Mutating a minibinder against SecB

The target is the bacterial preprotein translocase subunit SecB: MQSASFSIINYQFDEVYINLHNYKEGDLGILFTTKGVFQKDKKVFELIFSVSLQHENTEPFVRINCKGLFEFKNVETIEDIPDFFYKNSIAILFPYVRAYISLVTTQANVPGIILPTYNLSSLEEKLRNNTTEA

The starting binder has 86 residues: GIEVEHDFDDINEQFFQRLREYLQDALEILEDLEDEYDEEELEQFLKQAAKFFFRLHFGPEVELEVDVEVGENRRVVRVRRLNENQ

Backbone model:
């Protein structure tokens, strides 16, 4: 018997939204979300990593989606997905997400924003709770 | 920290500096997400991250061997090209 394993196939920023009318001086909130769709027949997991930058009670200044595609071996159902996948997949993608936010804000000629690495523990739980089987 | 060793003579050294930086970033993020992992899990993580980095820059046709060594407060990621038939 072989243990479950995964490999990343690709990633893509498939939605990018910027509205400078929503940019203001002052505190800017960062909202991270994750969700997943496991395609059982293909053994492919689609991870969607979303980031929104916004002030409290306002529309986002920036919102992006990063879609990561992962393929598995020795996994038949969502319950077979190894526990380490949920944190490892996020850790593999986050540097690209952080780099993209920095690029977008710098190119928009506003102060560049670098996503912090702390307070990420909730993303794994969000991914687990927001993963469905198709 | 992470050290990267390789035997490629047709790839710019700056690429491997970027690989090292990426691996360091990804590991720091993993440590923020979870502080409980063994050496085998760490080796597997670094192997997958390095293969991902290569695949994104060179496509899926490049076959790689990645070996990870953890010891004495060092992590060495060794990357070499596998020979394969066309």
């Amino acid at each position: 018997m072989q243990s479950a394993s995964f490999s990343i196939i690709n990633y893509q920023f498939d939605e990018v939204y910027i509205n400078l009318h929503n940019y203001k001086e002052g505190d800017l909130g960062i909202l991270f979300t994750t969700k997943g769709v496991f395609q059982k027949d293909k053994k492919v997991f689609e991870l969607i990593f979303s980031v929104s930058l916004q002030h409290e009670n306002t529309e986002p200044f920036v919102r992006i989606n990063c879609k990561g595609l992962f393929e598995f071996k020795n996994v038949e159902t969502i319950e077979d997905i190894p526990d380490f996948f949920y944190k490892n997949s996020i850790a593999i993608l986050f540097p690209y997400v952080r780099a993209y936010i920095s690029l977008v804000t710098t190119q928009a000629n506003v102060p560049g924003i670098i996503l912090p690495t702390y307070n990420l523990s909730s993303l794994e739980e969000k991914l687990r709770n927001n993963t469905t089987e198709a | 920290g992470i050290e990267v060793e390789h035997d490629f003579d047709d790839i710019n050294e700056q690429f491997f500096q970027r690989l090292r930086e990426y691996l360091q970033d990804a590991l720091e993020i993993l440590e923020d997400l979870e502080d409980e992992y063994d050496e085998e899990e760490l080796e597997q993580f670094l192997k997958q991250a390095a293969k991902f980095f290569f695949r994104l820059h060179f496509g899926p046709e490049v076959e790689l061997e990645v070996d990870v060594e953890v010891g004495e407060n060092r992590r060495v990621v060794r990357v070499r090209r596998l020979n394969e038939n066309q």

All structures and outcomes described here are computed predictions, and none has been checked by experiment.

The first candidate carries Q24E, at a position in the binder's helix 1 that makes no lasting contact with SecB. Predicted binding is essentially unchanged. The glutamate finds no partner either, and the starting design remains the reference, the best design so far, on which each candidate is built.

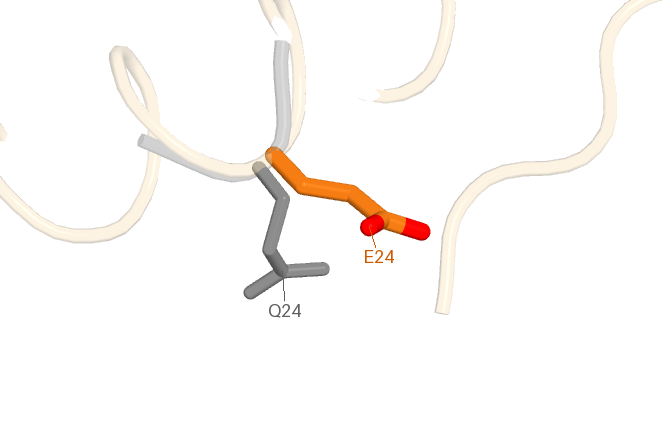
Q24E, with the old side chain gray and the new one orange; target residues, blue in the close-ups, are too distant to appear here. Throughout, dashed lines are the polar contacts of just the one model drawn; the description keeps to bonds found in a majority of the models.

F53K puts a lysine in helix 2, in place of a phenylalanine that only grazes target Y96. The modelled interface deteriorates sharply, and the mutation is dropped. The binder can no longer be placed reliably on the target. So small a contact hardly explains this; the phenylalanine may instead support the binder's own fold.

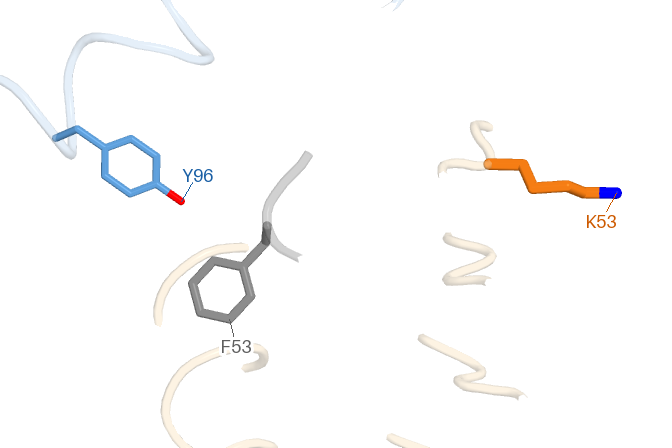
F53K beside target Y96, with the variant superimposed on the earlier design's pose.

The next candidate pairs L30F with F58A. Binder L30, in helix 1, rests against target K87, N88 and A91, while F58, in helix 2, has no stable contact. The pair is predicted to boost binding and becomes the reference. The new F30 only brushes target N88 and A91, but binder Q48 and H57 gain hydrogen bonds to target N88 and Y96, respectively. Helix 2 may be better seated, though neither mutation can be credited alone.

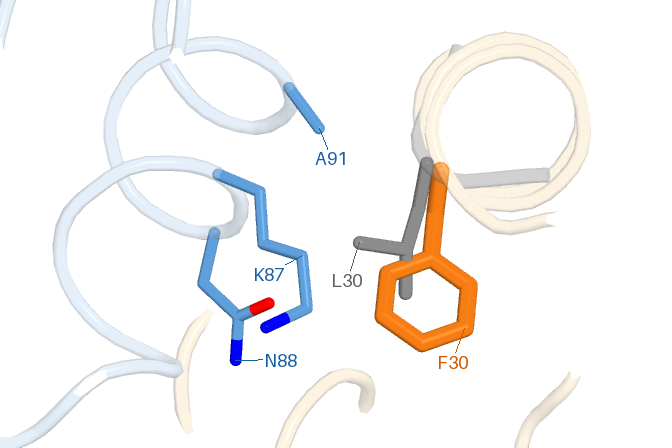
L30F with target K87, N88 and A91.

Q44I replaces a helix 2 glutamate-sized amide, glutamine, that has no regular partner on the target. The calculation is indifferent, and the reference stands. The isoleucine just reaches target N88, probably burying too little surface to matter.

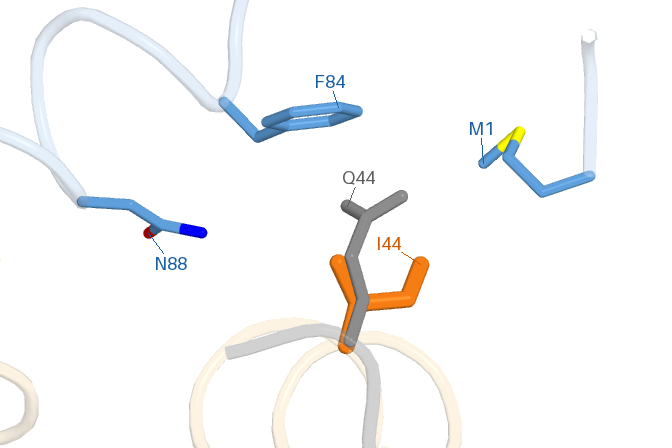
Q44I with target M1, F84 and N88.

F30H and L33V come together in helix 1, where F30 lightly meets target N88 and A91, and L33 lies against target K87, I90, A91 and L120. This candidate underperforms in silico and is set aside. The histidine forms a hydrogen bond to target N88, but the valine retains only target L120. Lost nonpolar packing plausibly outweighs the new bond, although the two effects are not separated.

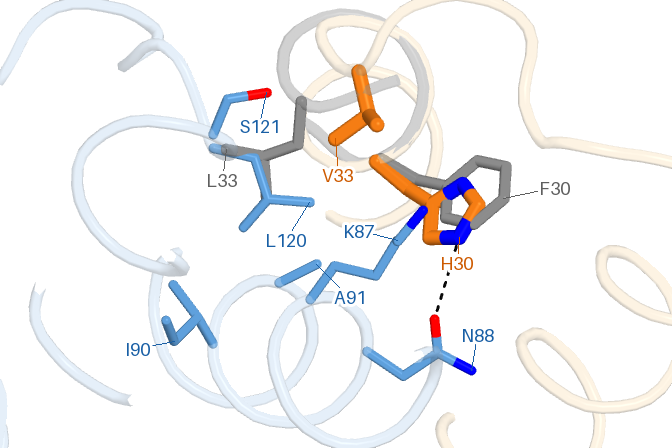
L33V and F30H among target K87, N88, I90, A91, L120 and S121.

Y22E, F52I and H57N alter three binder residues around target Y96. Y22 lies on target P95 and Y96 and hydrogen-bonds to the backbone of I92; F52 contacts target I8, Y11, I92, L93 and Y96; H57 hydrogen-bonds to target Y96. The calculation strongly disfavors the set, and it is discarded. Both hydrogen bonds disappear, and the isoleucine reaches only target I8 and I92. Uncovering the target's P95 and Y96 is a likely cost, as is bringing a charge to that largely nonpolar patch.

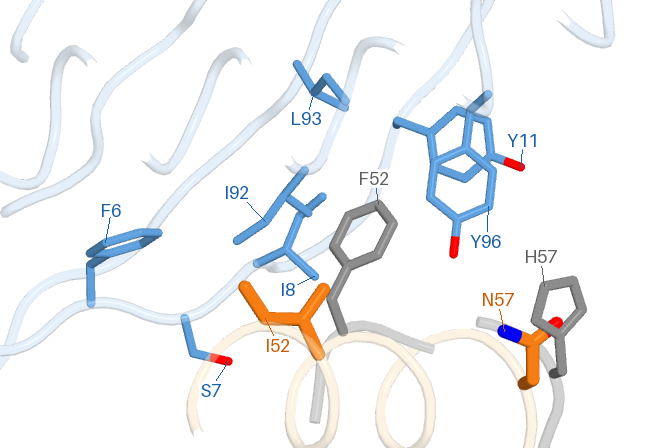
F52I and H57N with nearby target residues, including I8, Y11, I92 and Y96.

F45L, A49M and F52L all fall in helix 2. Binder F45 sits on target N88, A91 and I92, A49 skims target I92, and F52 spans the target's strand at I8 and helix at I92. Together the mutations are predicted to diminish binding greatly, so none is kept. The methionine settles on target I92, but L45 loses target A91, L52 holds only target I8, and binder Q48 and H57 lose their hydrogen bonds. The redistributed bulk may displace the helix.

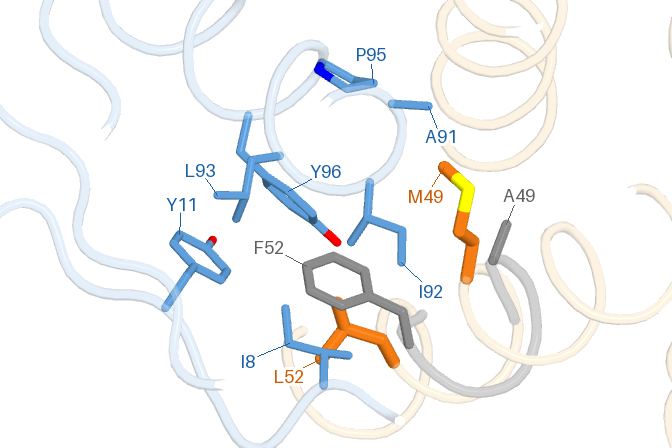
F52L and A49M with target residues including I8, Y11, I92 and Y96.

Another candidate combines I29L, F52Y and L56N. Binder I29 touches target A91, F94 and P95, F52 again bridges strand and helix, and L56 leans on target Y11 and Y96. It underperforms the reference by a wide margin in silico and is rejected. The new leucine and tyrosine both make broad contact, but N56 loses target Y96, binder L33 loses target L120, and binder F45 loses target I92. A polar amide may be a poor substitute for leucine between aromatic rings, though the cause is not isolated.

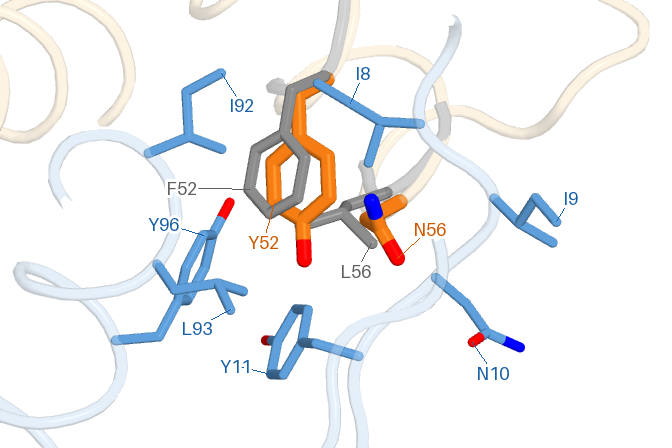
F52Y and L56N with target residues including I8, N10, Y11, I92 and Y96.

D32A removes a helix 1 aspartate that hydrogen-bonds to T117 in a target loop. The modelled interface improves, and the mutation joins the reference. Alanine now rests directly on that threonine. A small nonpolar group may suit this spot because a carboxylate is costly to strip of water; alanine also tends to stabilize helices.

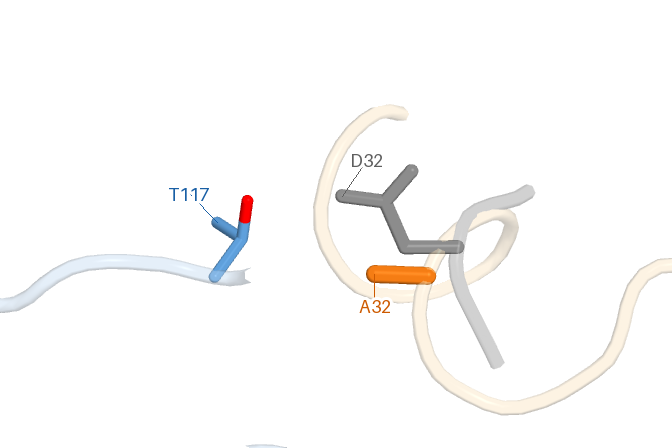
D32A beside target T117.

E34D shortens a binder loop residue that forms a salt bridge with target K87 and lies near the like charge of target E124. The calculation favors it, and it is carried forward. The salt bridge gives way to backbone hydrogen bonds linking binder D34 and F30 to target K87. Since target E124 remains close, a better fit around the lysine seems a likelier reason than relief of repulsion.

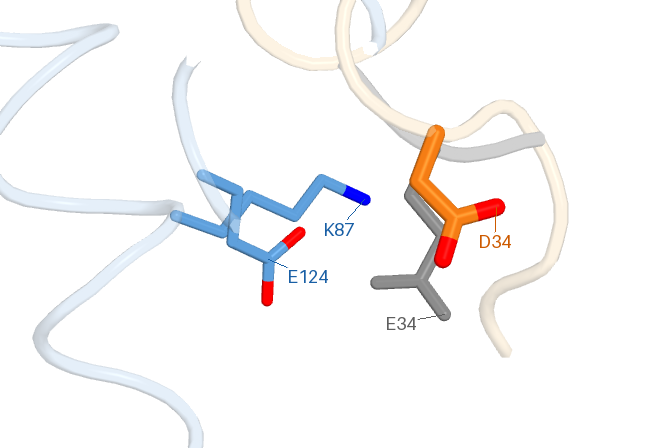
E34D with target K87 and E124.

I29V trims a helix 1 side chain that now contacts target A91, F94, T117 and L120. Predicted binding holds level, so the isoleucine stays. Valine keeps only target A91 and F94, suggesting that the reach to the loop adds little.

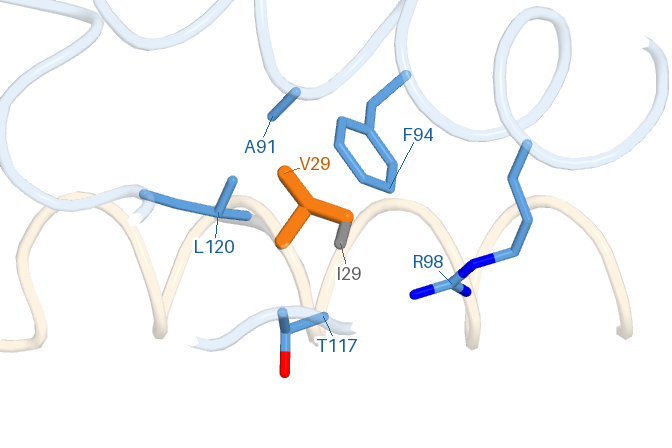
I29V with target A91, F94, R98, T117 and L120.

Q44L, F52M and R55F change helix 2. In the reference, Q44 rests on target F84, F52 on target I8, F70, I92 and Y96, and R55 on target I8, with a hydrogen bond to its backbone. The candidate performs about as well as the reference in silico and is not adopted. Leucine keeps target F84, methionine keeps target I8, I92 and Y96, and F55 exchanges the hydrogen bond for contact with target I9. These positions may be tolerant, or the effects may cancel.

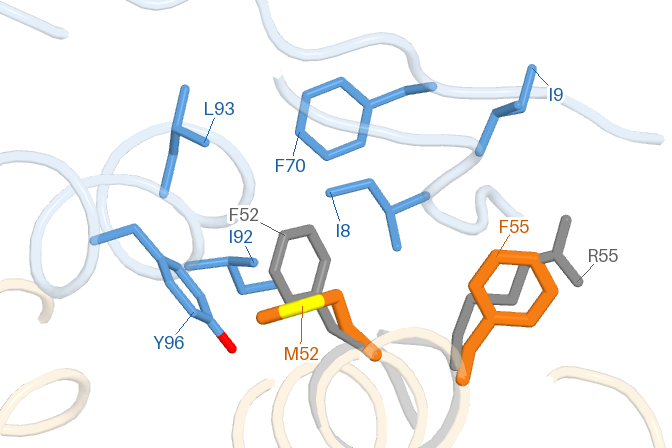
F52M and R55F with target I8, I9, F70, I92, L93 and Y96.

A26S adds a hydroxyl to a helix 1 residue in faint contact with target A91 and P95. The modelled interface is neither better nor worse, and alanine is retained. Serine also grazes target I92 but gains no hydrogen bond to the target, which may explain the lack of effect.

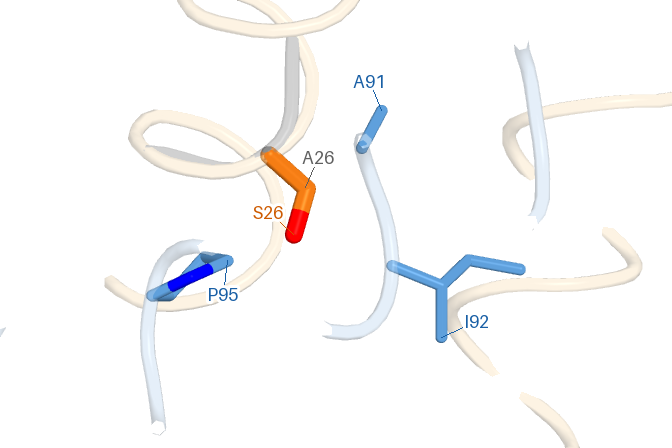
A26S with target A91, I92 and P95.

E21Q, I29A and F52A span both binder helices. E21 has no persistent contact, I29 meets target A91, F94, T117 and L120, and F52 meets target I8, F70, I92 and Y96. This candidate outperforms the reference in silico and replaces it. Q21 remains unengaged, A29 keeps target A91 and F94, and A52 keeps only target I92. Meanwhile binder D25 gains a salt bridge to target R98, A26 settles on target P95, and E28 hydrogen-bonds to target T117. Smaller side chains may let helix 1 reseat. The ring at position 52 is evidently dispensable here, so the earlier losses cannot simply be blamed on its replacement.

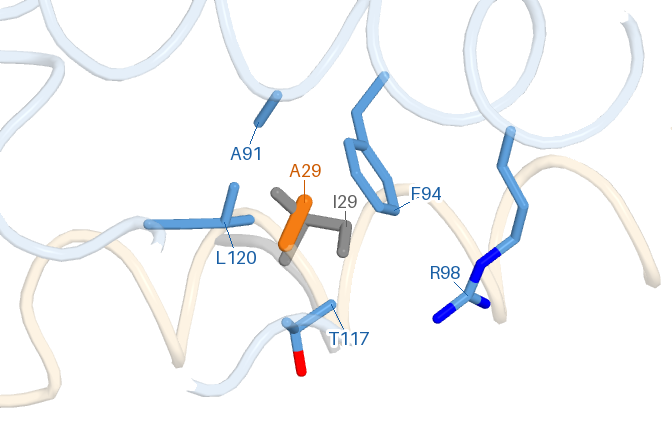
I29A with target A91, F94, R98, T117 and L120.

A29I restores isoleucine where the binder's alanine touches target A91 and F94. The calculation shows no clear preference, and alanine stays. Isoleucine reaches target L120, while the contacts just gained by binder D25, A26 and E28 lapse, apparently an even trade. The preceding gain therefore probably owes more to F52A, E21Q or both than to I29A.

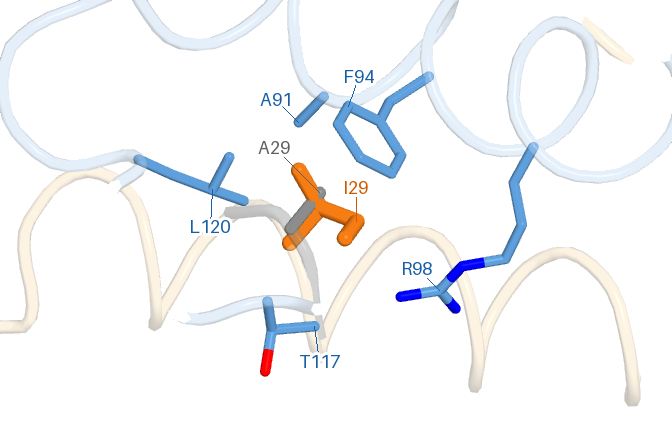
A29I with target A91, F94, R98, T117 and L120.

E28D shortens a helix 1 glutamate that forms a salt bridge with target R98 and a hydrogen bond with target T117. Predicted binding scarcely moves, and the reference is kept. Aspartate loses both interactions and only brushes the threonine, so these polar links seem to contribute little, perhaps because water competes for them.

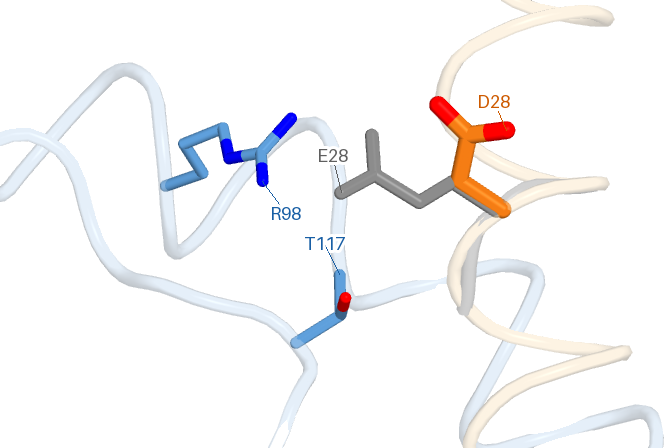
E28D with target R98 and T117.

The best design overall carries E21Q, I29A, L30F, D32A, E34D, F52A and F58A. It far outperforms the starting design in silico, and its interface is modelled with confidence. Its sequence is: GIEVEHDFDDINEQFFQRLRQYLQDALEAFEALDDEYDEEELEQFLKQAAKAFFRLHAGPEVELEVDVEVGENRRVVRVRRLNENQ

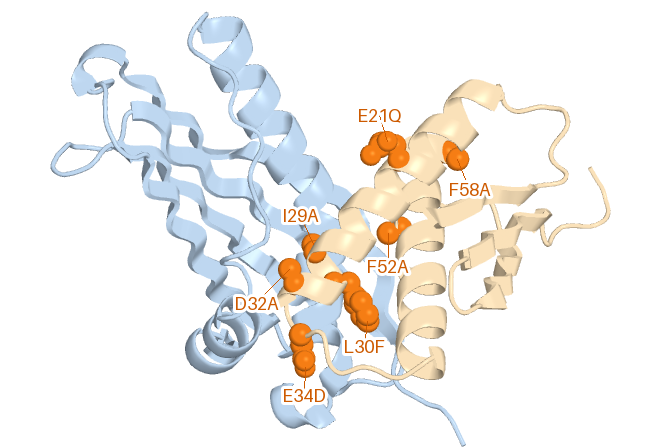
The final complex, with the target pale blue, the binder pale orange and the side chains that differ from the start as orange spheres.

The predictions favor a binder that covers the target's helical surface from K87 to Y96, along with the neighboring strand and loop, with mostly nonpolar side chains. The interface appears to rest on binder Y22 over target P95 and Y96, L33 against target I90 and L120, F45 on target N88 and A91, and L56 and H57 around target Y96. That evidence comes from combined mutations, as does the support for phenylalanine at binder position 30. The clearest individual preferences are alanine at binder position 32, facing target T117, and aspartate at 34, beside target K87.

Binder positions 29 and 52 can be small, and the changes tried at 24, 26, 28 and 44 make little predicted difference. The calculation disfavors lysine at binder position 53, along with combinations that shrink Y22, L33, F45 or H57, enlarge A49, or make L56 polar. An extra salt bridge or a longer list of contacts is not in itself a sign of stronger predicted binding.